Client: The target is an HPt domain-containing protein from Nonlabens: MKKMTYDLSQIKNISDNDPDFIKMMVDTFVKEMPVDLERLAAAVVEEDRVNVHRFAHKMKPSLELFGLKSHEHAHNLEIWGKEDIQKDINEDFMILHQELENTLIELKRDF

The starting nanobody, numbered sequentially along its chain, is: DVQLVESGGGLVQPGGSLRLSCAASESIFSAVLIAWYRQGPGEQRELVAVISLSNNKLYADSVKGRFTISRDNAKNMVYLLMSNLRPEDTAVYYCNRVFAEPWGQGTQVTVSS

Predicted starting complex, target first:
Amino acid sequence: MKKMTYDLSQIKNISDNDPDFIKMMVDTFVKEMPVDLERLAAAVVEEDRVNVHRFAHKMKPSLELFGLKSHEHAHNLEIWGKEDIQKDINEDFMILHQELENTLIELKRDF
Amino acid sequence: DVQLVESGGGLVQPGGSLRLSCAASESIFSAVLIAWYRQGPGEQRELVAVISLSNNKLYADSVKGRFTISRDNAKNMVYLLMSNLRPEDTAVYYCNRVFAEPWGQGTQVTVSS
């Protein structure tokens, strides 16, 4: 079977495996994460530390809840935006973008 | 509703160049970011390059120094100039705002001797 980028174990536990609740959570993720990702991308391209921090911080709980490994890259972006750290954040952003793109495709396929 | 049309693909030898064009609707072109993506055979679609309204740009490491994204605001056009092409650049190329639907038909680029 093809490897999936997401893991719904936490959502299943919270919902007692209620399929309507799980579907609602997935639909919300699929609707909102592209908007947040676009805002984060714009902030990264503009090197806007305040908004990189804001949107990475906003996205991080959902990435963790859906079991996405890239929550660590969102954390790196968040810290870069909050602190005056000198590093190239493009790789963290590109990895996060790629995983989210794959996750959104998989969730739309599976739900 | 077709909101974008990609063009300019083709067959090219390694080391060659191509310029891809993206004709975008006003709503897509006015987006904060417009991007080029590509999807190779059996591969996942990946982000290649992004351009902002303020003309700031970001490139995937695999194409940095070889590809140039640009925009012509008067014509609502975004371009991807690809140089020093390699076989691994073979893919269908798409333009869009950052991970939005719908996707266009794309334009096939094939790098082969």
């Amino acid at each position: 079977m093809k490897k999936m980028t997401y893991d719904l174990s936490q959502i299943k536990n919270i919902s007692d495996n209620d399929p309507d609740f799980i579907k609602m959570m997935v639909d919300t993720f699929v609707k909102e994460m592209p908007v947040d990702l676009e805002r984060l991308a714009a902030a990264v391209v503009e090197e806007d530390r305040v908004n990189v921090h804001r949107f990475a911080h906003k996205m991080k709980p959902s990435l963790e809840l859906f079991g996405l490994k890239s929550h660590e890259h969102a954390h790196n972006l968040e810290i870069w935006g909050k602190e005056d750290i000198q590093k190239d954040i493009n790789e963290d952003f590109m990895i996060l973008h790629q995983e989210l793109e794959n996750t959104l495709i998989e969730l739309k396929r599976d739900f | 509703d077709v909101q974008l049309v990609e063009s300019g693909g083709g067959l090219v030898q390694p080391g060659g160049s191509l310029r891809l064009s993206c004709a975008a609707s006003e709503s897509i072109f006015s987006a904060v970011l417009i991007a080029w993506y590509r999807q190779g055979p059996g591969e996942q679609r990946e982000l290649v390059a992004v351009i902002s309204l303020s003309n700031n740009k970001l490139y995937a490491d695999s194409v940095k120094g070889r590809f140039t994204i640009s925009r012509d605001n008067a014509k609502n056009m975004v371009y991807l100039l690809m140089s020093n092409l390699r076989p691994e650049d073979t893919a269908v190329y798409y333009c869009n705002r950052v991970f939005a639907e719908p996707w266009g038909q794309g334009t096939q680029v094939t790098v082969s001797s």

Consultant: All the structures and binding effects we discuss are computational predictions, with no laboratory measurement behind them.

Client: The first variant combines V32->P, L53->I and S54->R. In the binder's CDR1, V32 grazes target A42; in CDR2, L53 has no stable contact and S54 hydrogen-bonds to target E46. Is the binder improved?

Consultant: It appears so, and this variant becomes the incumbent. P32 rests against target E38, R54 forms a salt bridge with E46, and I53 still has no stable contact. Binder L58 also reaches target F93. Any of the substitutions could be responsible.

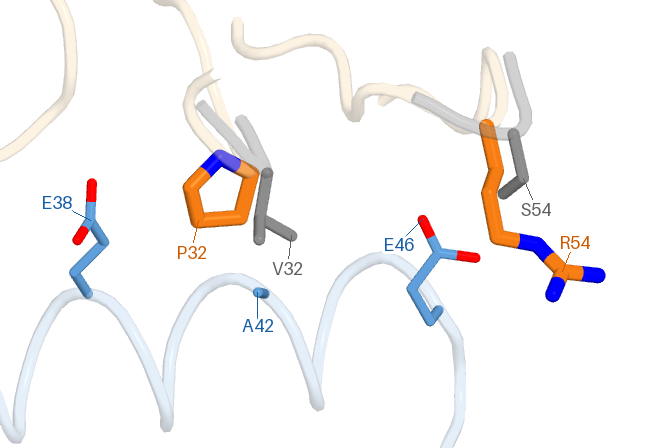
S54->R and V32->P near target E38, A42 and E46, with old side chains gray, new ones orange and target residues blue. Dashes in these pictures mark polar contacts in a single prediction; some don't hold up in repeat predictions, and the text doesn't count them.

Client: Next come L33->I, R97->V and F99->T. In CDR1, L33 lies against target A41, A42 and V45. In CDR3, R97 pairs with target E38, while F99 covers target P34, L37, H97, L100, E101 and L104. Will the target be bound less tightly?

Consultant: Yes, much less tightly, by prediction. I33 shifts to E38 and A42, V97 touches E38 without a salt bridge, and T99 keeps only target E101. Losing both a charge pair and nonpolar coverage is a plausible cause.

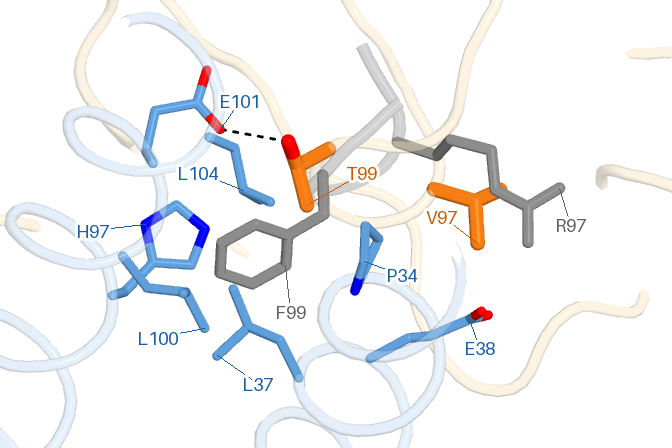
F99->T and R97->V with target P34, L37, E38, H97, L100, E101 and L104.

Client: V98 in CDR3 sits against target E38 and H97. If we introduce V98->M, should we expect the binder to improve?

Consultant: No, expect a decline. Methionine reaches target A41, F93 and H97, but binder Y37 loses its hydrogen bond to H97, and binder F99 leaves target L100. The longer side chain may unsettle its neighbors.

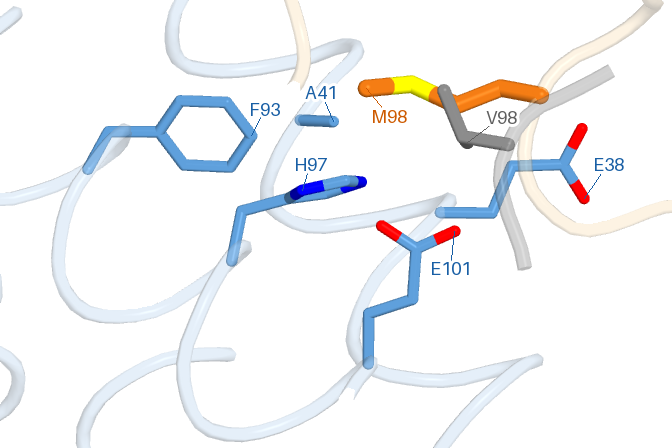
V98->M with target E38, A41, F93, H97 and E101.

Client: L58 in CDR2 touches target V45, N90 and F93. Does L58->V confer improved recognition?

Consultant: No, predicted recognition worsens. Valine keeps V45 and N90 but falls short of F93, and binder Y37 loses contact with target E101. A shorter side chain branched near the backbone probably fills this spot less well.

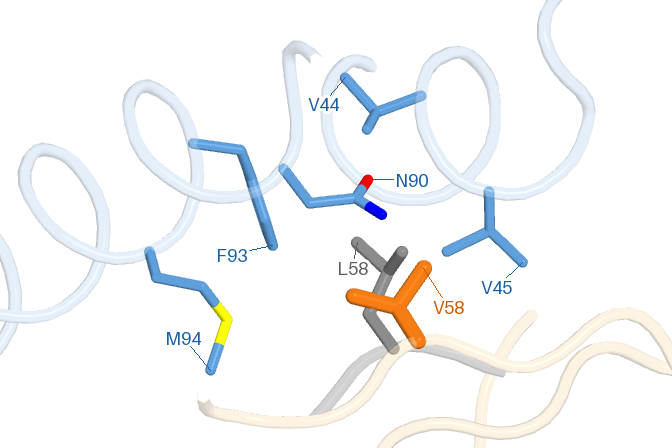
L58->V with target V44, V45, N90, F93 and M94.

Client: Its neighbor in the binder, Y59, only brushes target M94. Is the binder improved by Y59->P?

Consultant: It appears not; predicted binding worsens sharply, and no reliable complex emerges. So faint a contact hardly explains that. Proline lacks a backbone NH and may distort the strand carrying L58.

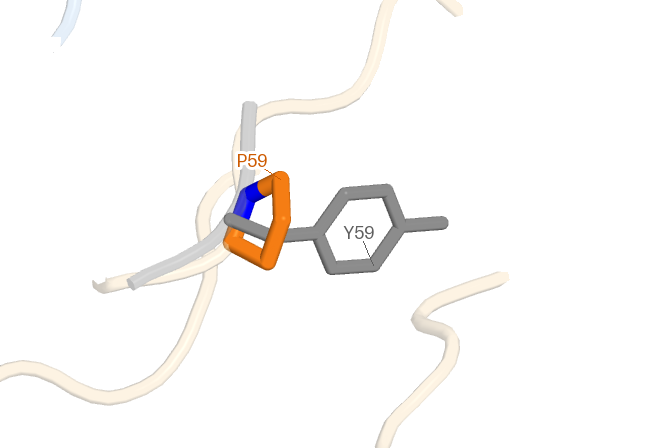
Y59->P, with no target residue near enough to be drawn.

Client: Consider L33->G, R54->I and R97->F together. Binder L33 contacts target A41, A42 and V45, while the arginines pair with target E46 and E38, respectively. Will the target be bound less tightly?

Consultant: Yes, far less tightly in the prediction, which cannot place the binder with confidence. Neither replacement for arginine can form a salt bridge, and glycine may loosen CDR1, but their effects cannot be separated.

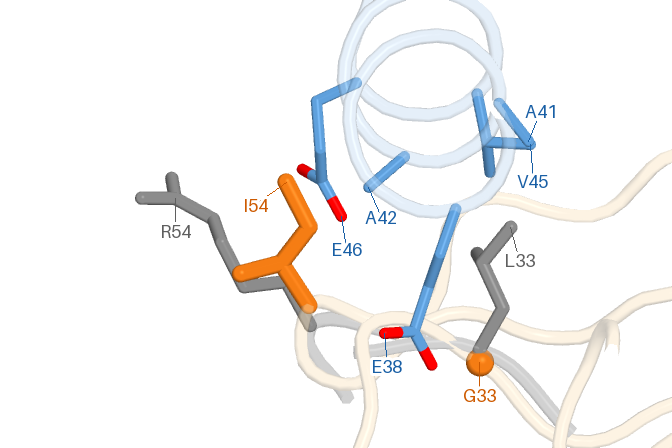
L33->G and R54->I, overlaid on the incumbent's pose, with target E38, A41, A42, V45 and E46.

Client: S52 in CDR2 hydrogen-bonds to target E46. With S52->K, should we expect an improvement?

Consultant: No, expect a steep decline, with no trustworthy binding arrangement. Lysine complements glutamate in charge, but it is probably too long for a place where little serine already reaches E46.

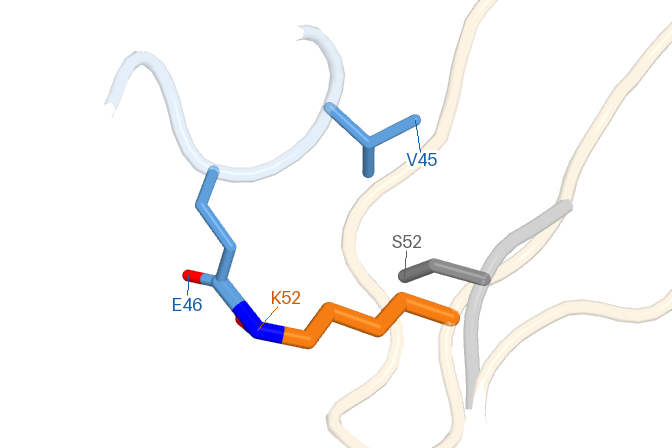
S52->K with target V45 and E46.

Client: Now take L33->I, R54->K and L58->E. Binder L33 meets target A41, A42 and V45, R54 pairs with E46, and L58 touches V45, N90 and F93. Does this variant improve recognition?

Consultant: No, predicted recognition is much worse, and the binder's placement becomes uncertain. Glutamate at 58 is a suspect because it brings charge to a largely nonpolar patch, though the other substitutions may contribute.

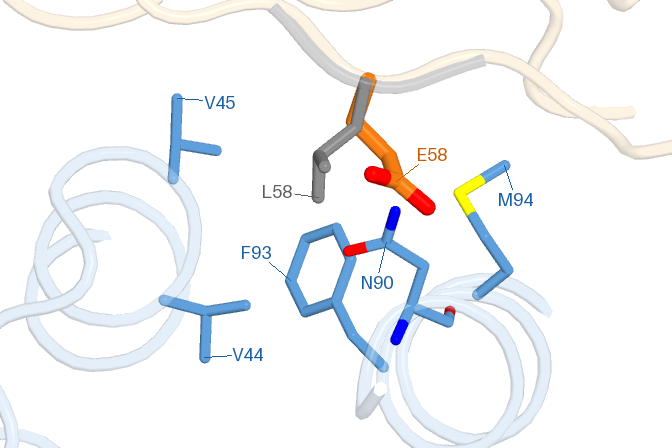
L58->E, overlaid on the incumbent's pose, with target V44, V45, N90, F93 and M94.

Client: What about L33->A alone, replacing the leucine that lies on target A41, A42 and V45? Is the binder improved?

Consultant: It appears so, and this is the new incumbent. A33 touches only A42, but binder V50 now meets target V45, and framework residues L47 and Q44 meet target F93 and N102. Binder L58 lets go of F93, and Y37 of target E101. A smaller side chain may let the binder settle more comfortably against the helices.

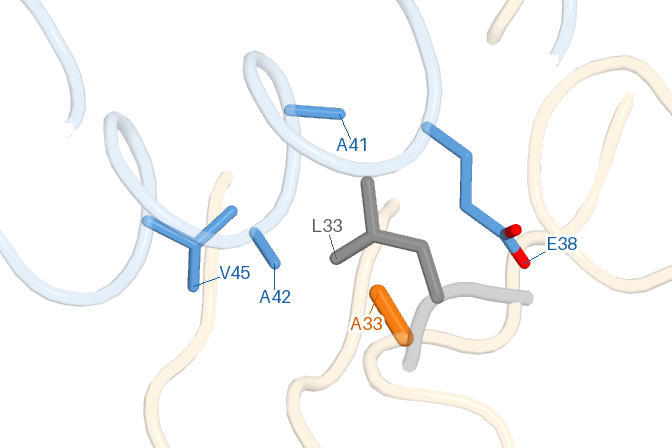
L33->A with target E38, A41, A42 and V45.

Client: Binder R54 still lies against target E46 and forms a salt bridge with it. Will the target be bound less tightly after R54->K?

Consultant: No, about equally tightly, as modelled, so the incumbent stays. Lysine touches E46 without the salt bridge, and binder F99 loses target H97. That particular charge pair seems to add little.

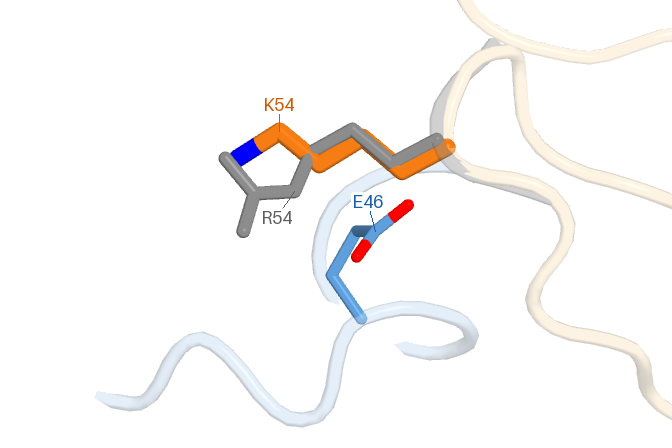
R54->K with target E46.

Client: Binder L58 now rests on target V45 and N90. If we introduce L58->K, should we expect an improvement?

Consultant: No, expect a decline. Lysine keeps those contacts and adds a salt bridge to target E47, while the backbone of binder Y59 hydrogen-bonds to N90. Binder F99 again loses target H97. The new polar contacts may not repay the cost of shielding a charge from water beside V45.

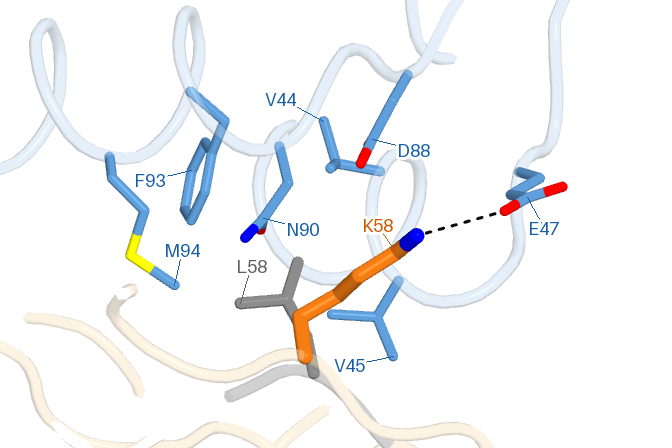
L58->K with target V44, V45, E47, D88, N90, F93 and M94.

Client: Next are P32->Y, L58->E and F99->Y. Binder P32 touches target E38, L58 touches V45 and N90, and F99 spans the patch around target L37, H97 and L104. Is recognition improved?

Consultant: No, computed recognition falls a long way, leaving no dependable picture of the complex. The charge at 58, the bulk at 32 or the added hydroxyl at 99 could each interfere.

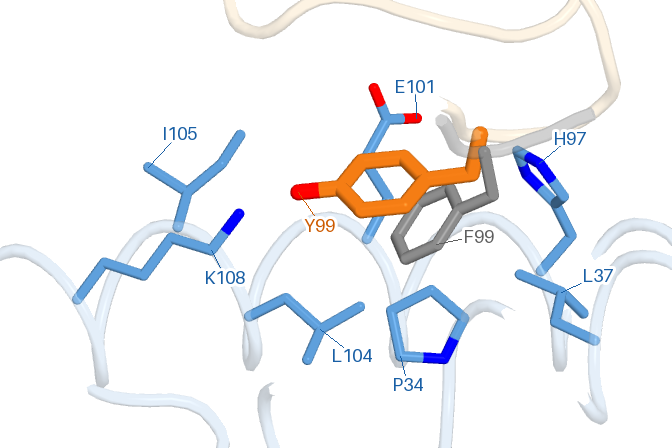
F99->Y with target P34, L37, H97, E101, L104, I105 and K108.

Client: Is the binder improved by L58->Y, R97->E and F99->H? Binder L58 sits on target V45 and N90, R97 pairs with E38, and F99 covers the L37 patch.

Consultant: It appears not; predicted binding is far weaker, and no convincing fit is found. Glutamate at 97 would face target E38, turning attraction into repulsion. That is a reasonable suspicion, but histidine also makes 99 more polar, and tyrosine enlarges 58.

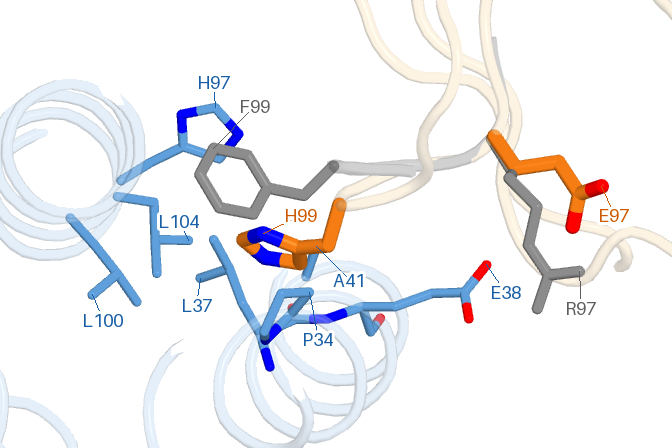
F99->H and R97->E, overlaid on the incumbent's pose, with target P34, L37, E38, A41, H97, L100 and L104.

Client: Take F99->L by itself. The phenylalanine contacts target P34, L37, H97, L100, E101 and L104. Will the target be bound less tightly?

Consultant: No, more tightly, according to the prediction, making this the incumbent. Leucine keeps target L37, H97 and E101, and binder V98 now reaches L37 too. The smaller footprint does not itself explain the gain; perhaps a compact nonpolar side chain lets CDR3 sit better.

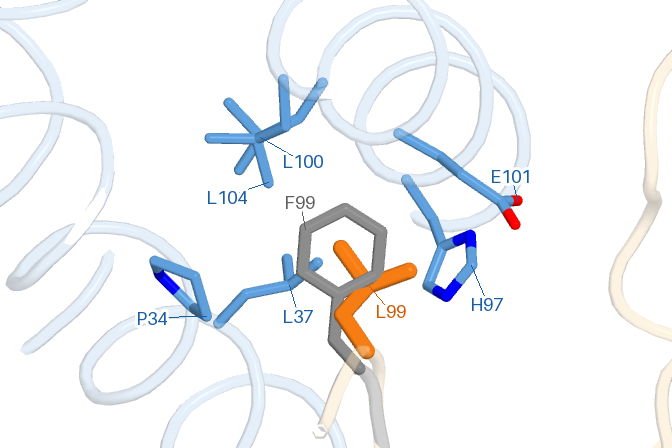
F99->L with target P34, L37, H97, L100, E101 and L104.

Client: Binder A33 touches target A42, while S52 hydrogen-bonds to E46 and R54 forms a salt bridge with it. With A33->D, S52->G and R54->S, should we expect an improvement?

Consultant: No, expect no meaningful change, so the incumbent stands. D33 hydrogen-bonds to the backbone of A42, G52 only skims V45 and E46, and S54 hydrogen-bonds to E46. Binder N56 gains a hydrogen bond to the backbone of V45. These new bonds may offset what is lost.

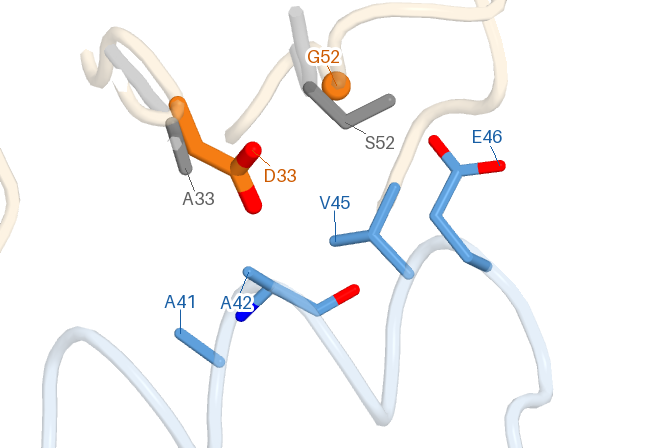
A33->D and S52->G with target A41, A42, V45 and E46.

Client: Does R54->L, replacing the arginine paired with target E46, confer improved recognition?

Consultant: No; predicted recognition is essentially unaffected, and arginine stays. Leucine still lies against E46 despite having no charge. Together with the lysine result, this suggests a tolerant position whose salt bridge is dispensable.

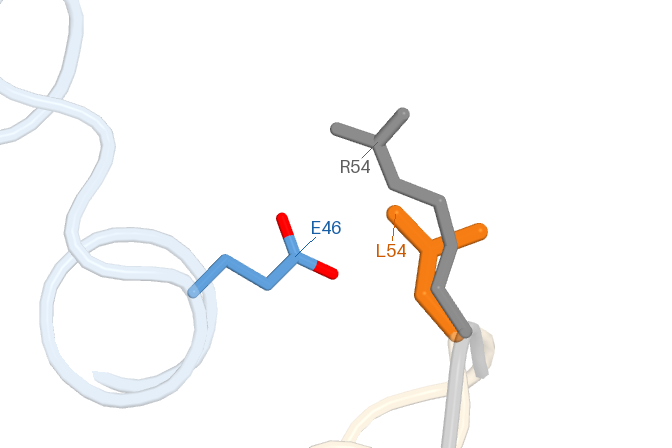
R54->L with target E46.

Client: Binder L99 contacts target L37, H97 and E101. Is the binder improved by L99->I?

Consultant: It appears not; predicted binding hardly changes, and leucine is retained. Isoleucine adds target P34 and L104, and binder Y37 regains packing on target E101. Either aliphatic shape seems to suit the patch, and wider contact brings no evident benefit.

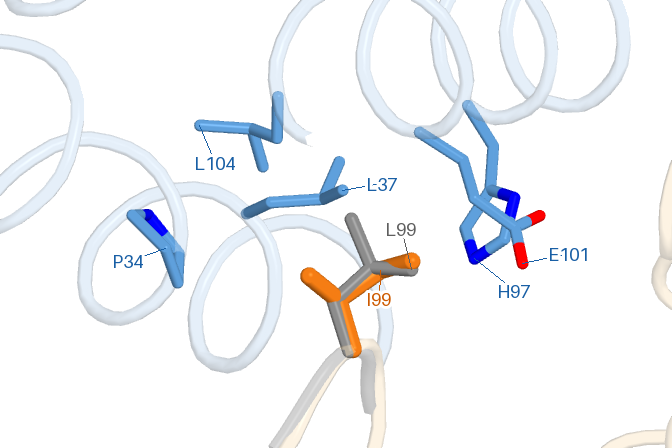
L99->I with target P34, L37, H97, E101 and L104.

Client: Consider P32->V, S52->P and E101->H. Binder P32 rests on target E38, S52 hydrogen-bonds to E46, and the binder's own E101, in CDR3, pairs with target K108. Will the target be bound less tightly?

Consultant: Yes, much less tightly by prediction, with no credible docking position. Valine at 32 merely restores the starting residue. Proline may bend CDR2, and histidine gives up the negative charge facing K108, but neither substitution is examined alone.

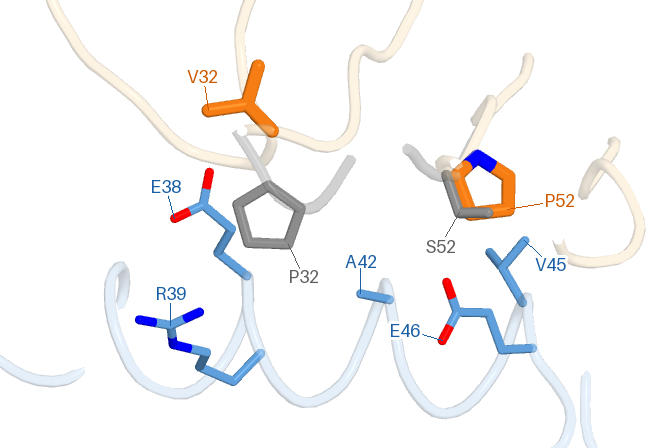
S52->P and P32->V, overlaid on the incumbent's pose, with target E38, R39, A42, V45 and E46.

Client: Which design is best overall?

Consultant: The incumbent carrying V32->P, L33->A, L53->I, S54->R and F99->L. It has a confidently modelled interface and is predicted to bind far better than the start. Its sequence is: DVQLVESGGGLVQPGGSLRLSCAASESIFSAPAIAWYRQGPGEQRELVAVISIRNNKLYADSVKGRFTISRDNAKNMVYLLMSNLRPEDTAVYYCNRVLAEPWGQGTQVTVSS

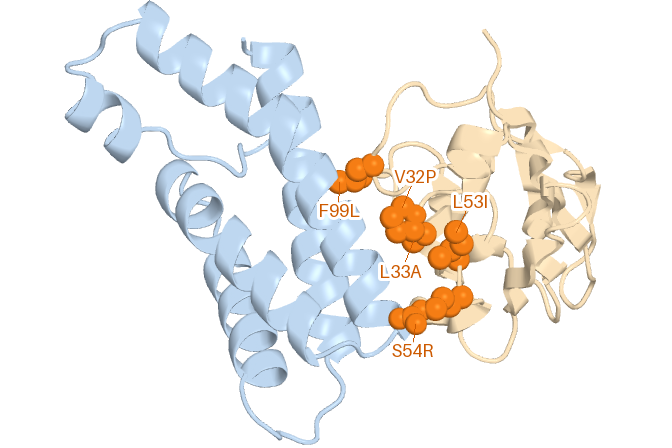
The whole final complex, with the target pale blue, the binder pale orange and side chains that differ from the start as orange spheres.

Client: What does this target want from a binder?

Consultant: The predictions favor modestly sized nonpolar side chains against its helices: alanine over leucine at binder position 33 by target A42, leucine at 58 by V45 and N90, valine at 98 by L37 and A41, and leucine or isoleucine at 99 by L37 and H97. Position 52, beside target E46, seems to need a small residue, whereas 54 accepts arginine, lysine or leucine.

The favored design also keeps salt bridges from binder R97 to target E38 and from binder E101 to target K108, although these residues change only in combined variants. Its framework contributes too, with Y37 and L47 on target H97 and R45 paired with target E101; those positions are never varied.

The predictions argue against lysine at 52, valine or a charge at 58, proline at 59 and methionine at 98, and less certainly against polar residues at 99. Above all, they favor side chains that fit comfortably with their neighbors over those that simply touch more of the target.